The starting design was a nanobody (VHH) modelled against a DUF600 family protein from Gammaproteobacteria, sitting across the target's helices and a neighbouring strand.

Target: MRTDQEIYNDIGSVLLSIAPENASKVIMRAELSPENDHCKCEFDYINADTGNTDWFSAGAQANGDLFDFLVELRNYFLDNFKSKEKPFWHGCEVTVDVEALKINIEFKYEN

Starting nanobody: QLQLVESGGGLVQPGGSLRLSCAASGFISRRHEMAWVRQPHGKGLEYIATIYPIQGDTWYSDSVKGRFTISRDNAKNTLYLQMNSLKPEDTAMYYCAKTRVGRRTPEGIEYKGQGTQVTVSS

The two are predicted to dock like this:
Amino acid sequence: MRTDQEIYNDIGSVLLSIAPENASKVIMRAELSPENDHCKCEFDYINADTGNTDWFSAGAQANGDLFDFLVELRNYFLDNFKSKEKPFWHGCEVTVDVEALKINIEFKYEN
Amino acid sequence: QLQLVESGGGLVQPGGSLRLSCAASGFISRRHEMAWVRQPHGKGLEYIATIYPIQGDTWYSDSVKGRFTISRDNAKNTLYLQMNSLKPEDTAMYYCAKTRVGRRTPEGIEYKGQGTQVTVSS
Repeated sequence: MRTDQEIYNDIGSVLLSIAPENASKVIMRAELSPENDHCKCEFDYINADTGNTDWFSAGAQANGDLFDFLVELRNYFLDNFKSKEKPFWHGCEVTVDVEALKINIEFKYEN
Repeated sequence: QLQLVESGGGLVQPGGSLRLSCAASGFISRRHEMAWVRQPHGKGLEYIATIYPIQGDTWYSDSVKGRFTISRDNAKNTLYLQMNSLKPEDTAMYYCAKTRVGRRTPEGIEYKGQGTQVTVSS
């Protein structure tokens, strides 16, 4: 069974692989359905030359891989944090620093 | 043009060490999952070590864990495999590969080089 760190590594690796060449940072905003049957994913990057934020789209393979990994990550949370009383996350904002090669994920919970 | 060129193979005695190199060109290898895979004569491909772009995390097969170390030099766009405590079972053609994320199967190899032969024999 995979750890959350291994799943994080895969998510970050996909985002780096699809990143525009001049990106300094990639941002994915994802919403994952309660039934694990679809994901709405939006992507932005920070242009290293201008400092501006621009959107981009991923191809079908990358979107499918990210969907699979987000489902796997949410299942990891359900399996490992069942004793917590707060609702499990329904969305996240994933940031990859292209220079530092680091990933950060902020989860979004519904009340 | 994407290119991967492996080197550093050779004949070595059991218990010996070798260091393999893979020079990458035509892409920024540090942004990609890269792997060493090997193929013993007459057998299938085996993934032995993977390096992820995120935080430099690594994975090793049970057959090499503790003996082999994958690394990369981002300034040189070069991947390495340090192979210690070599056994006759490590005899194979060794390939450097650019791989699809999370797909440690032959179908997940997006590109591999021509390979370098490693032979471990008395």

The structures and binding effects here were all computed, and none was measured. Numbering runs sequentially along each chain, not by an antibody scheme.

The binder's P53 and I54 lay against target L16, with I54 also reaching strand residue I103, while binder D57 hydrogen-bonded to target N9. In the binder's CDR3 loop, V101 rested on the helices, and R100 and R103 formed salt bridges with target D65. Each variant was built on the best design so far, which I call the reference, and every change was in the binder.

I54F replaced an isoleucine that touched target N9, G12, L16 and I103. It was a predicted gain for binding and became the reference. The ring gave up N9 but added target V96, L101 and K102, probably filling the hydrophobic space between helix and strands more completely. Binder E33 also gained a hydrogen bond to target S13.

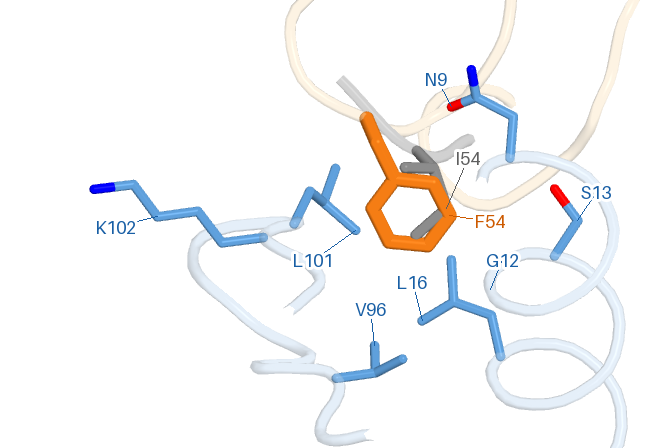
I54F near target G12, L16, V96 and L101, with the old side chain gray, the new one orange and target residues blue. The close-ups each come from a single predicted structure, whose polar contacts are dashed; the text goes by what most predictions agree on, which may be fewer bonds.

R31K+Y52F changed an arginine paired with target E99 and a tyrosine lying against target N9. Predicted affinity went down sharply. F52 still met N9, but K31 lost the salt bridge, and the E33 bond to target S13 disappeared. Lysine's shorter reach may have mattered, though neither change was tested alone.

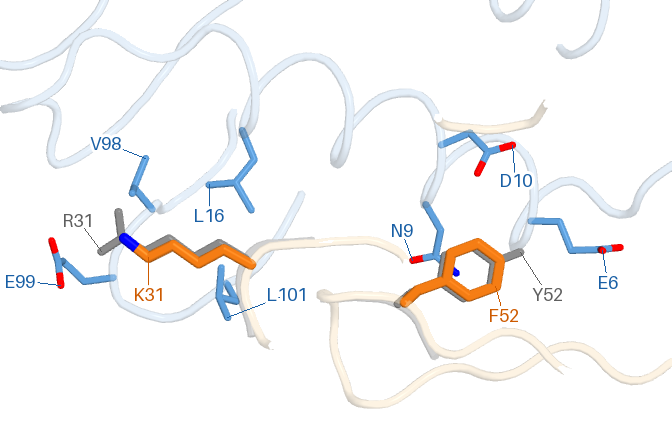
R31K+Y52F with target N9, L16, V98 and E99.

R30F+R104H replaced two arginines: R30 paired with target E99 and leaned on L101, while R104 paired with target E6. With both changes in place, the modelled binder fell far short of the reference. F30 kept the L101 contact, but H104 found no lasting partner. Losing two salt bridges to this acidic surface was a plausible cause.

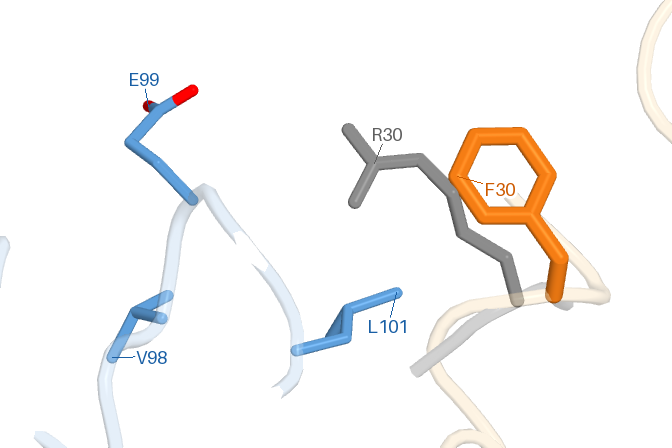
R30F beside target V98, E99 and L101.

D57E lengthened an aspartate that touched target Q5 and hydrogen-bonded to N9. Computed affinity was badly compromised. E57 still touched N9, but without the hydrogen bond or the Q5 contact. Since the charge was unchanged, the extra methylene probably put the carboxylate out of position.

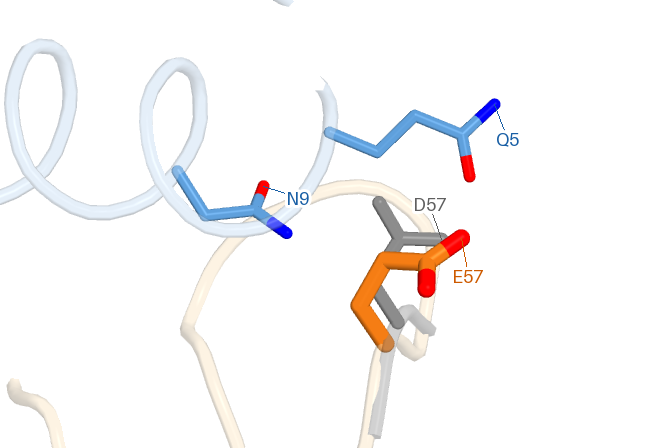
D57E next to target Q5 and N9.

P53Y put a large aromatic where proline had rested on target L16. This variant was expected to bind less tightly. Y53 reached both L16 and L101 on the target, but the binder shifted, and its R30 and R31 lost their salt bridges to target E99. The ring may have been too bulky for the original seating.

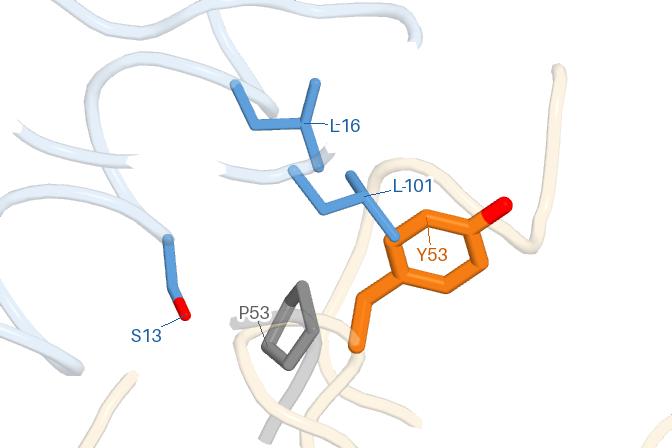
P53Y with target S13, L16 and L101.

V101H changed a valine nestled among target D10, S13, V14 and F69. It was a large predicted loss for binding. Histidine kept only S13 and V14, and binder E33 came away from S13, suggesting that a larger, more polar side chain fitted poorly against these helices.

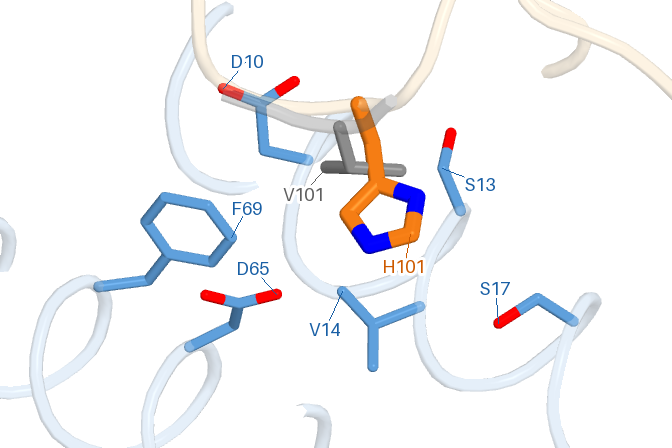
V101H among target D10, S13, V14 and F69.

W59Y shrank a tryptophan that lay against target E6. Predicted affinity went down. Tyrosine only grazed E6, so the broader indole probably covered that part of the helix better.

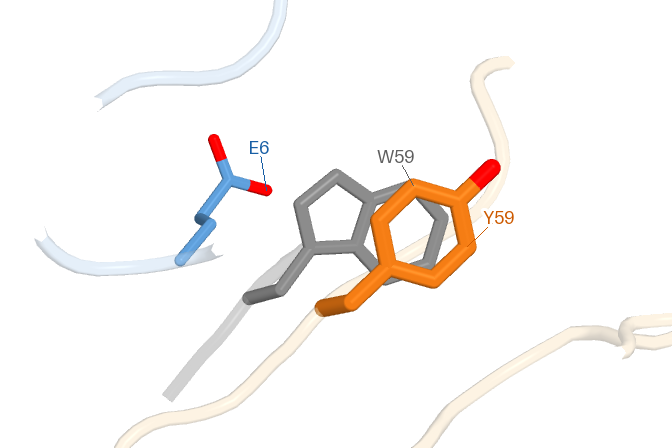
W59Y beside target E6.

W59L tried an aliphatic side chain at the same contact with target E6. In the model, the binder underperformed the reference. Leucine also hardly reached E6, and binder R104 lost its salt bridge there and ended up near the target's positively charged R2. Both replacements pointed to tryptophan's size being useful.

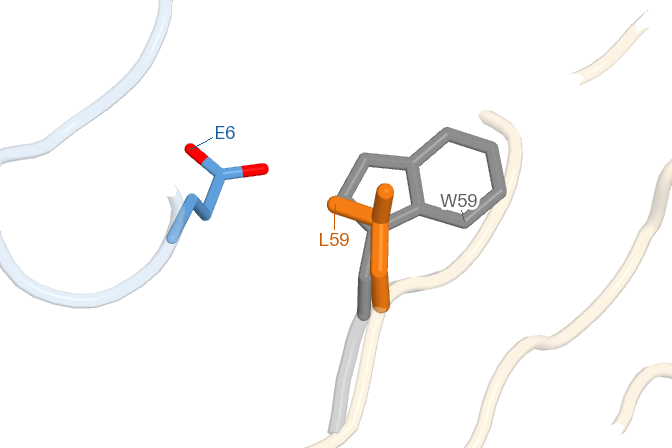
W59L beside target E6.

V101A trimmed the valine that touched target D10, S13, V14 and F69. Computed affinity improved, making I54F+V101A the reference. Alanine kept just D10 and S13, but the backbone of binder G102 now hydrogen-bonded to target D10, and binder D57 bonded to target Q5. Both salt bridges to target E99 were lost. A smaller side chain probably let the loop settle closer to the helix, which would also fit the histidine result.

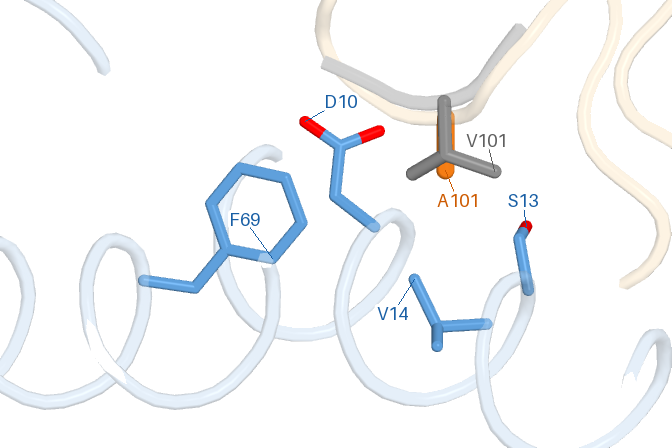
V101A among target D10, S13, V14 and F69.

F54Q+D57F replaced the ring lodged between target L16 and the strands, along with the aspartate bonded to target Q5 and N9. The variant was expected to bind far less tightly. The binder moved, Q54 made no consistent contact, and F57 touched N9 without hydrogen bonding. Each site seemed to have received unsuitable chemistry, although their effects could not be separated.

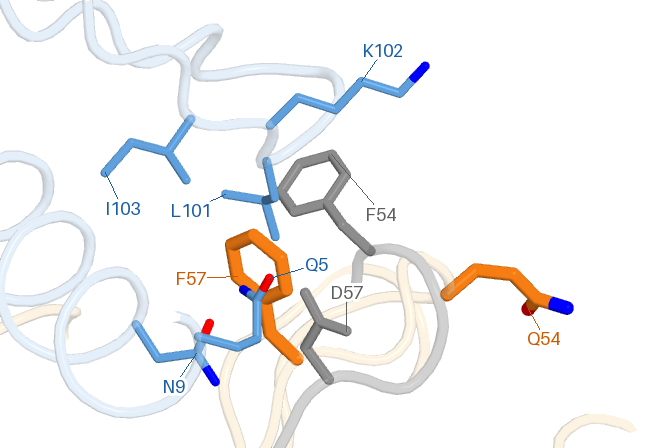
F54Q+D57F near target Q5, N9, L101 and I103, with the old binder laid onto the new pose.

R31K+R100Y changed one arginine that by now only brushed target L16, V98 and L101, and another that hydrogen-bonded to target Q61 and paired with D65. Predicted affinity dropped steeply. K31 stayed marginal, while Y100 touched Q61 and D65 and hydrogen-bonded to the latter. Binder G102 also lost its bond to target D10. Trading a salt bridge for a neutral bond was a likely cost, but R31K may have contributed.

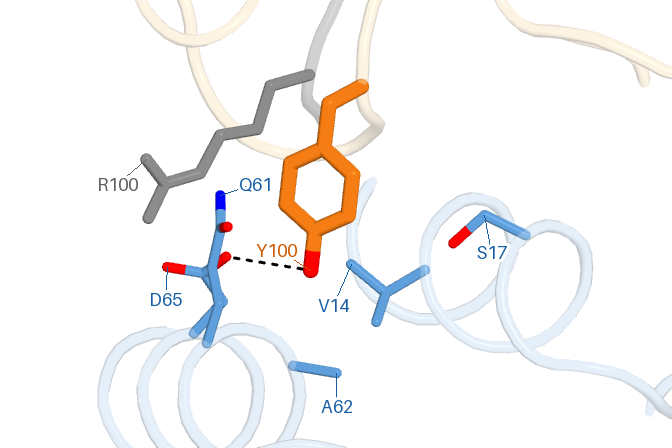
R100Y with target Q61, A62 and D65.

F54S removed the ring that contacted target G12, L16, V96 and L101 through I103. With serine in place, the binder was predicted to trail the reference by a wide margin. S54 made a hydrogen bond to target N9, apparently poor compensation for the lost hydrophobic packing. As a single change, it was direct evidence for this position's importance in the model.

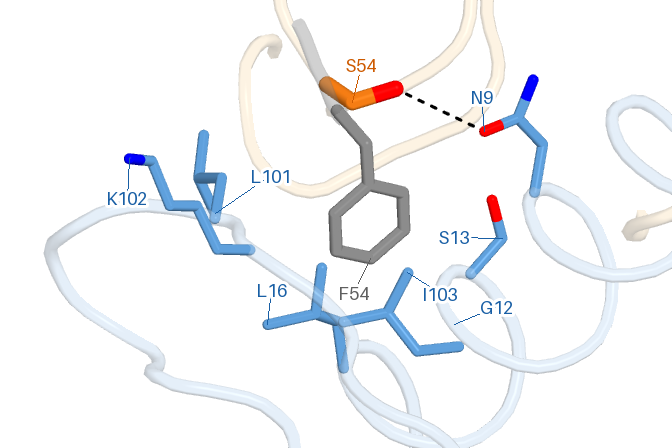
F54S with target N9, G12, L16, L101 and I103.

P53L+F54S removed the same ring together with the proline resting on target L16. Computed affinity was severely compromised. The binder could not be placed reliably, so there were no new contacts to interpret. Serine alone had already been costly, and leucine did not rescue it.

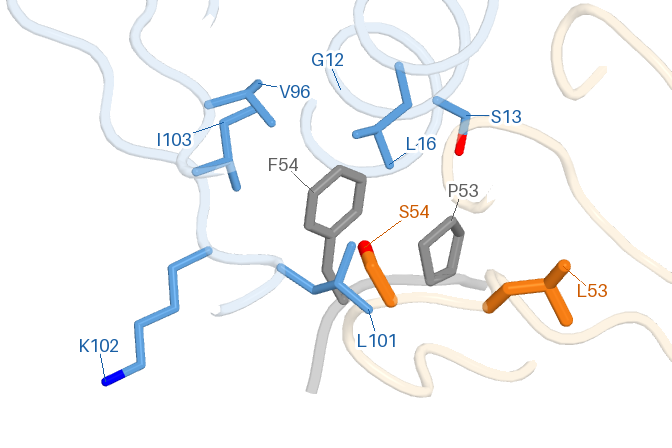
P53L+F54S laid onto the earlier design's pose, near target L16, V96, L101 and I103.

G102F added a bulky side chain to the glycine whose backbone bonded to target D10. The variant was expected to bind much less tightly. F102 reached target F69, but the D10 bond went, as did those from binder E33 and R100 to target S13 and Q61. The ring probably pushed the loop out of its close fit.

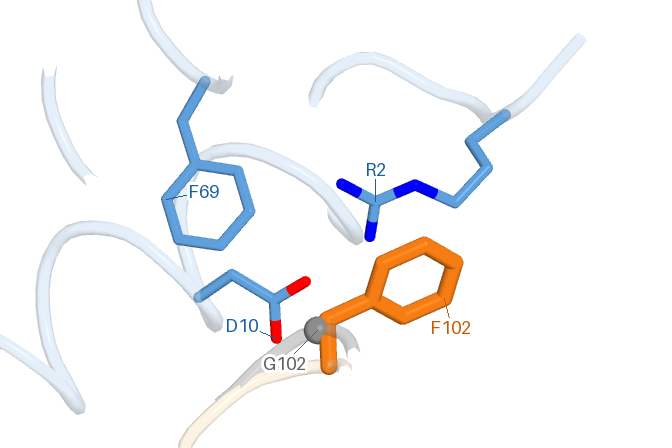
G102F with target R2, D10 and F69.

R31F+R103H replaced the arginine skimming target L16, V98 and L101 and the one paired with target D65 and D68. It was a predicted gain for binding, and both changes joined the reference. F31 settled against V98 and L101, while H103 held D65 through a hydrogen bond. An aromatic plausibly suited that hydrophobic patch better, but no variant isolated either change.

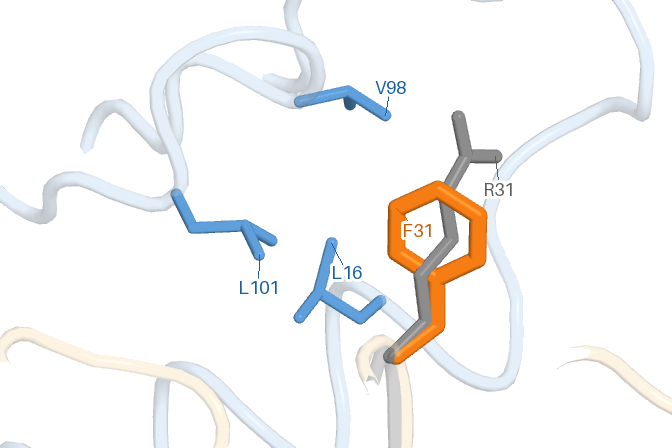
R31F beside target L16, V98 and L101.

F54V+G102A shrank the ring spanning the target's helix and strands and added a methyl to the glycine bonded to target D10. Predicted affinity fell a long way. No dependable binding pose emerged, so contacts could not explain the drop, although it agreed with earlier results for a smaller residue at binder position 54 and a larger one at 102.

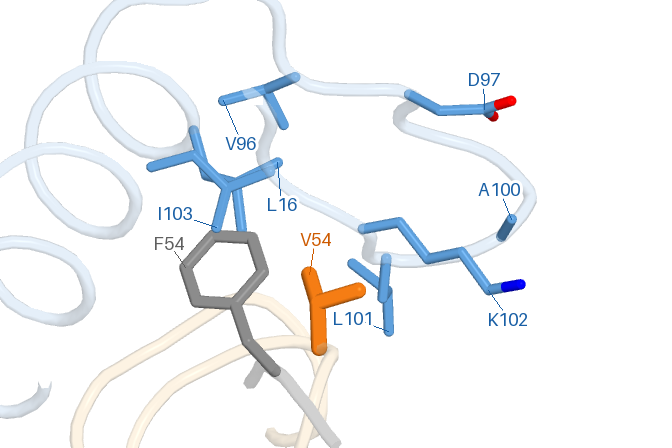
F54V near target L16, V96, L101 and I103, with the variant laid onto the earlier design's pose.

The best design overall was R31F+I54F+V101A+R103H. It had a confidently modelled interface and was predicted to bind far better than the start.

Final nanobody: QLQLVESGGGLVQPGGSLRLSCAASGFISRFHEMAWVRQPHGKGLEYIATIYPFQGDTWYSDSVKGRFTISRDNAKNTLYLQMNSLKPEDTAMYYCAKTRAGHRTPEGIEYKGQGTQVTVSS

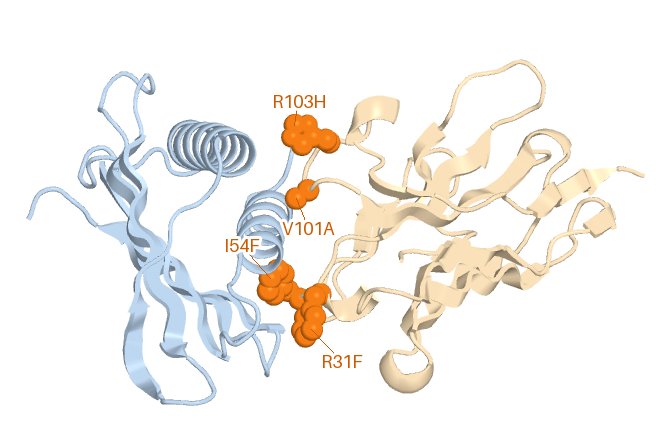
The whole final complex, with the target pale blue, the binder pale orange and side chains that differ from the start as orange spheres.

For this target, the predictions favored a large aromatic at binder position 54, between target L16 and the V96, L101 and I103 strand surface, with a compact proline at 53. Phenylalanine at 31 extended the hydrophobic contact, at least alongside histidine at 103. Against the helices, they favored small residues at binder positions 101 and 102, which appeared to let the backbone reach target D10. Elsewhere they preferred a short aspartate at 57 for target Q5 and N9, tryptophan at 59 near target E6, and probably arginine at 100 for target Q61 and D65. The things to avoid were small or polar residues at 54, extra length at 57, and bulk at 53, 101 or 102, even when it bought a new contact.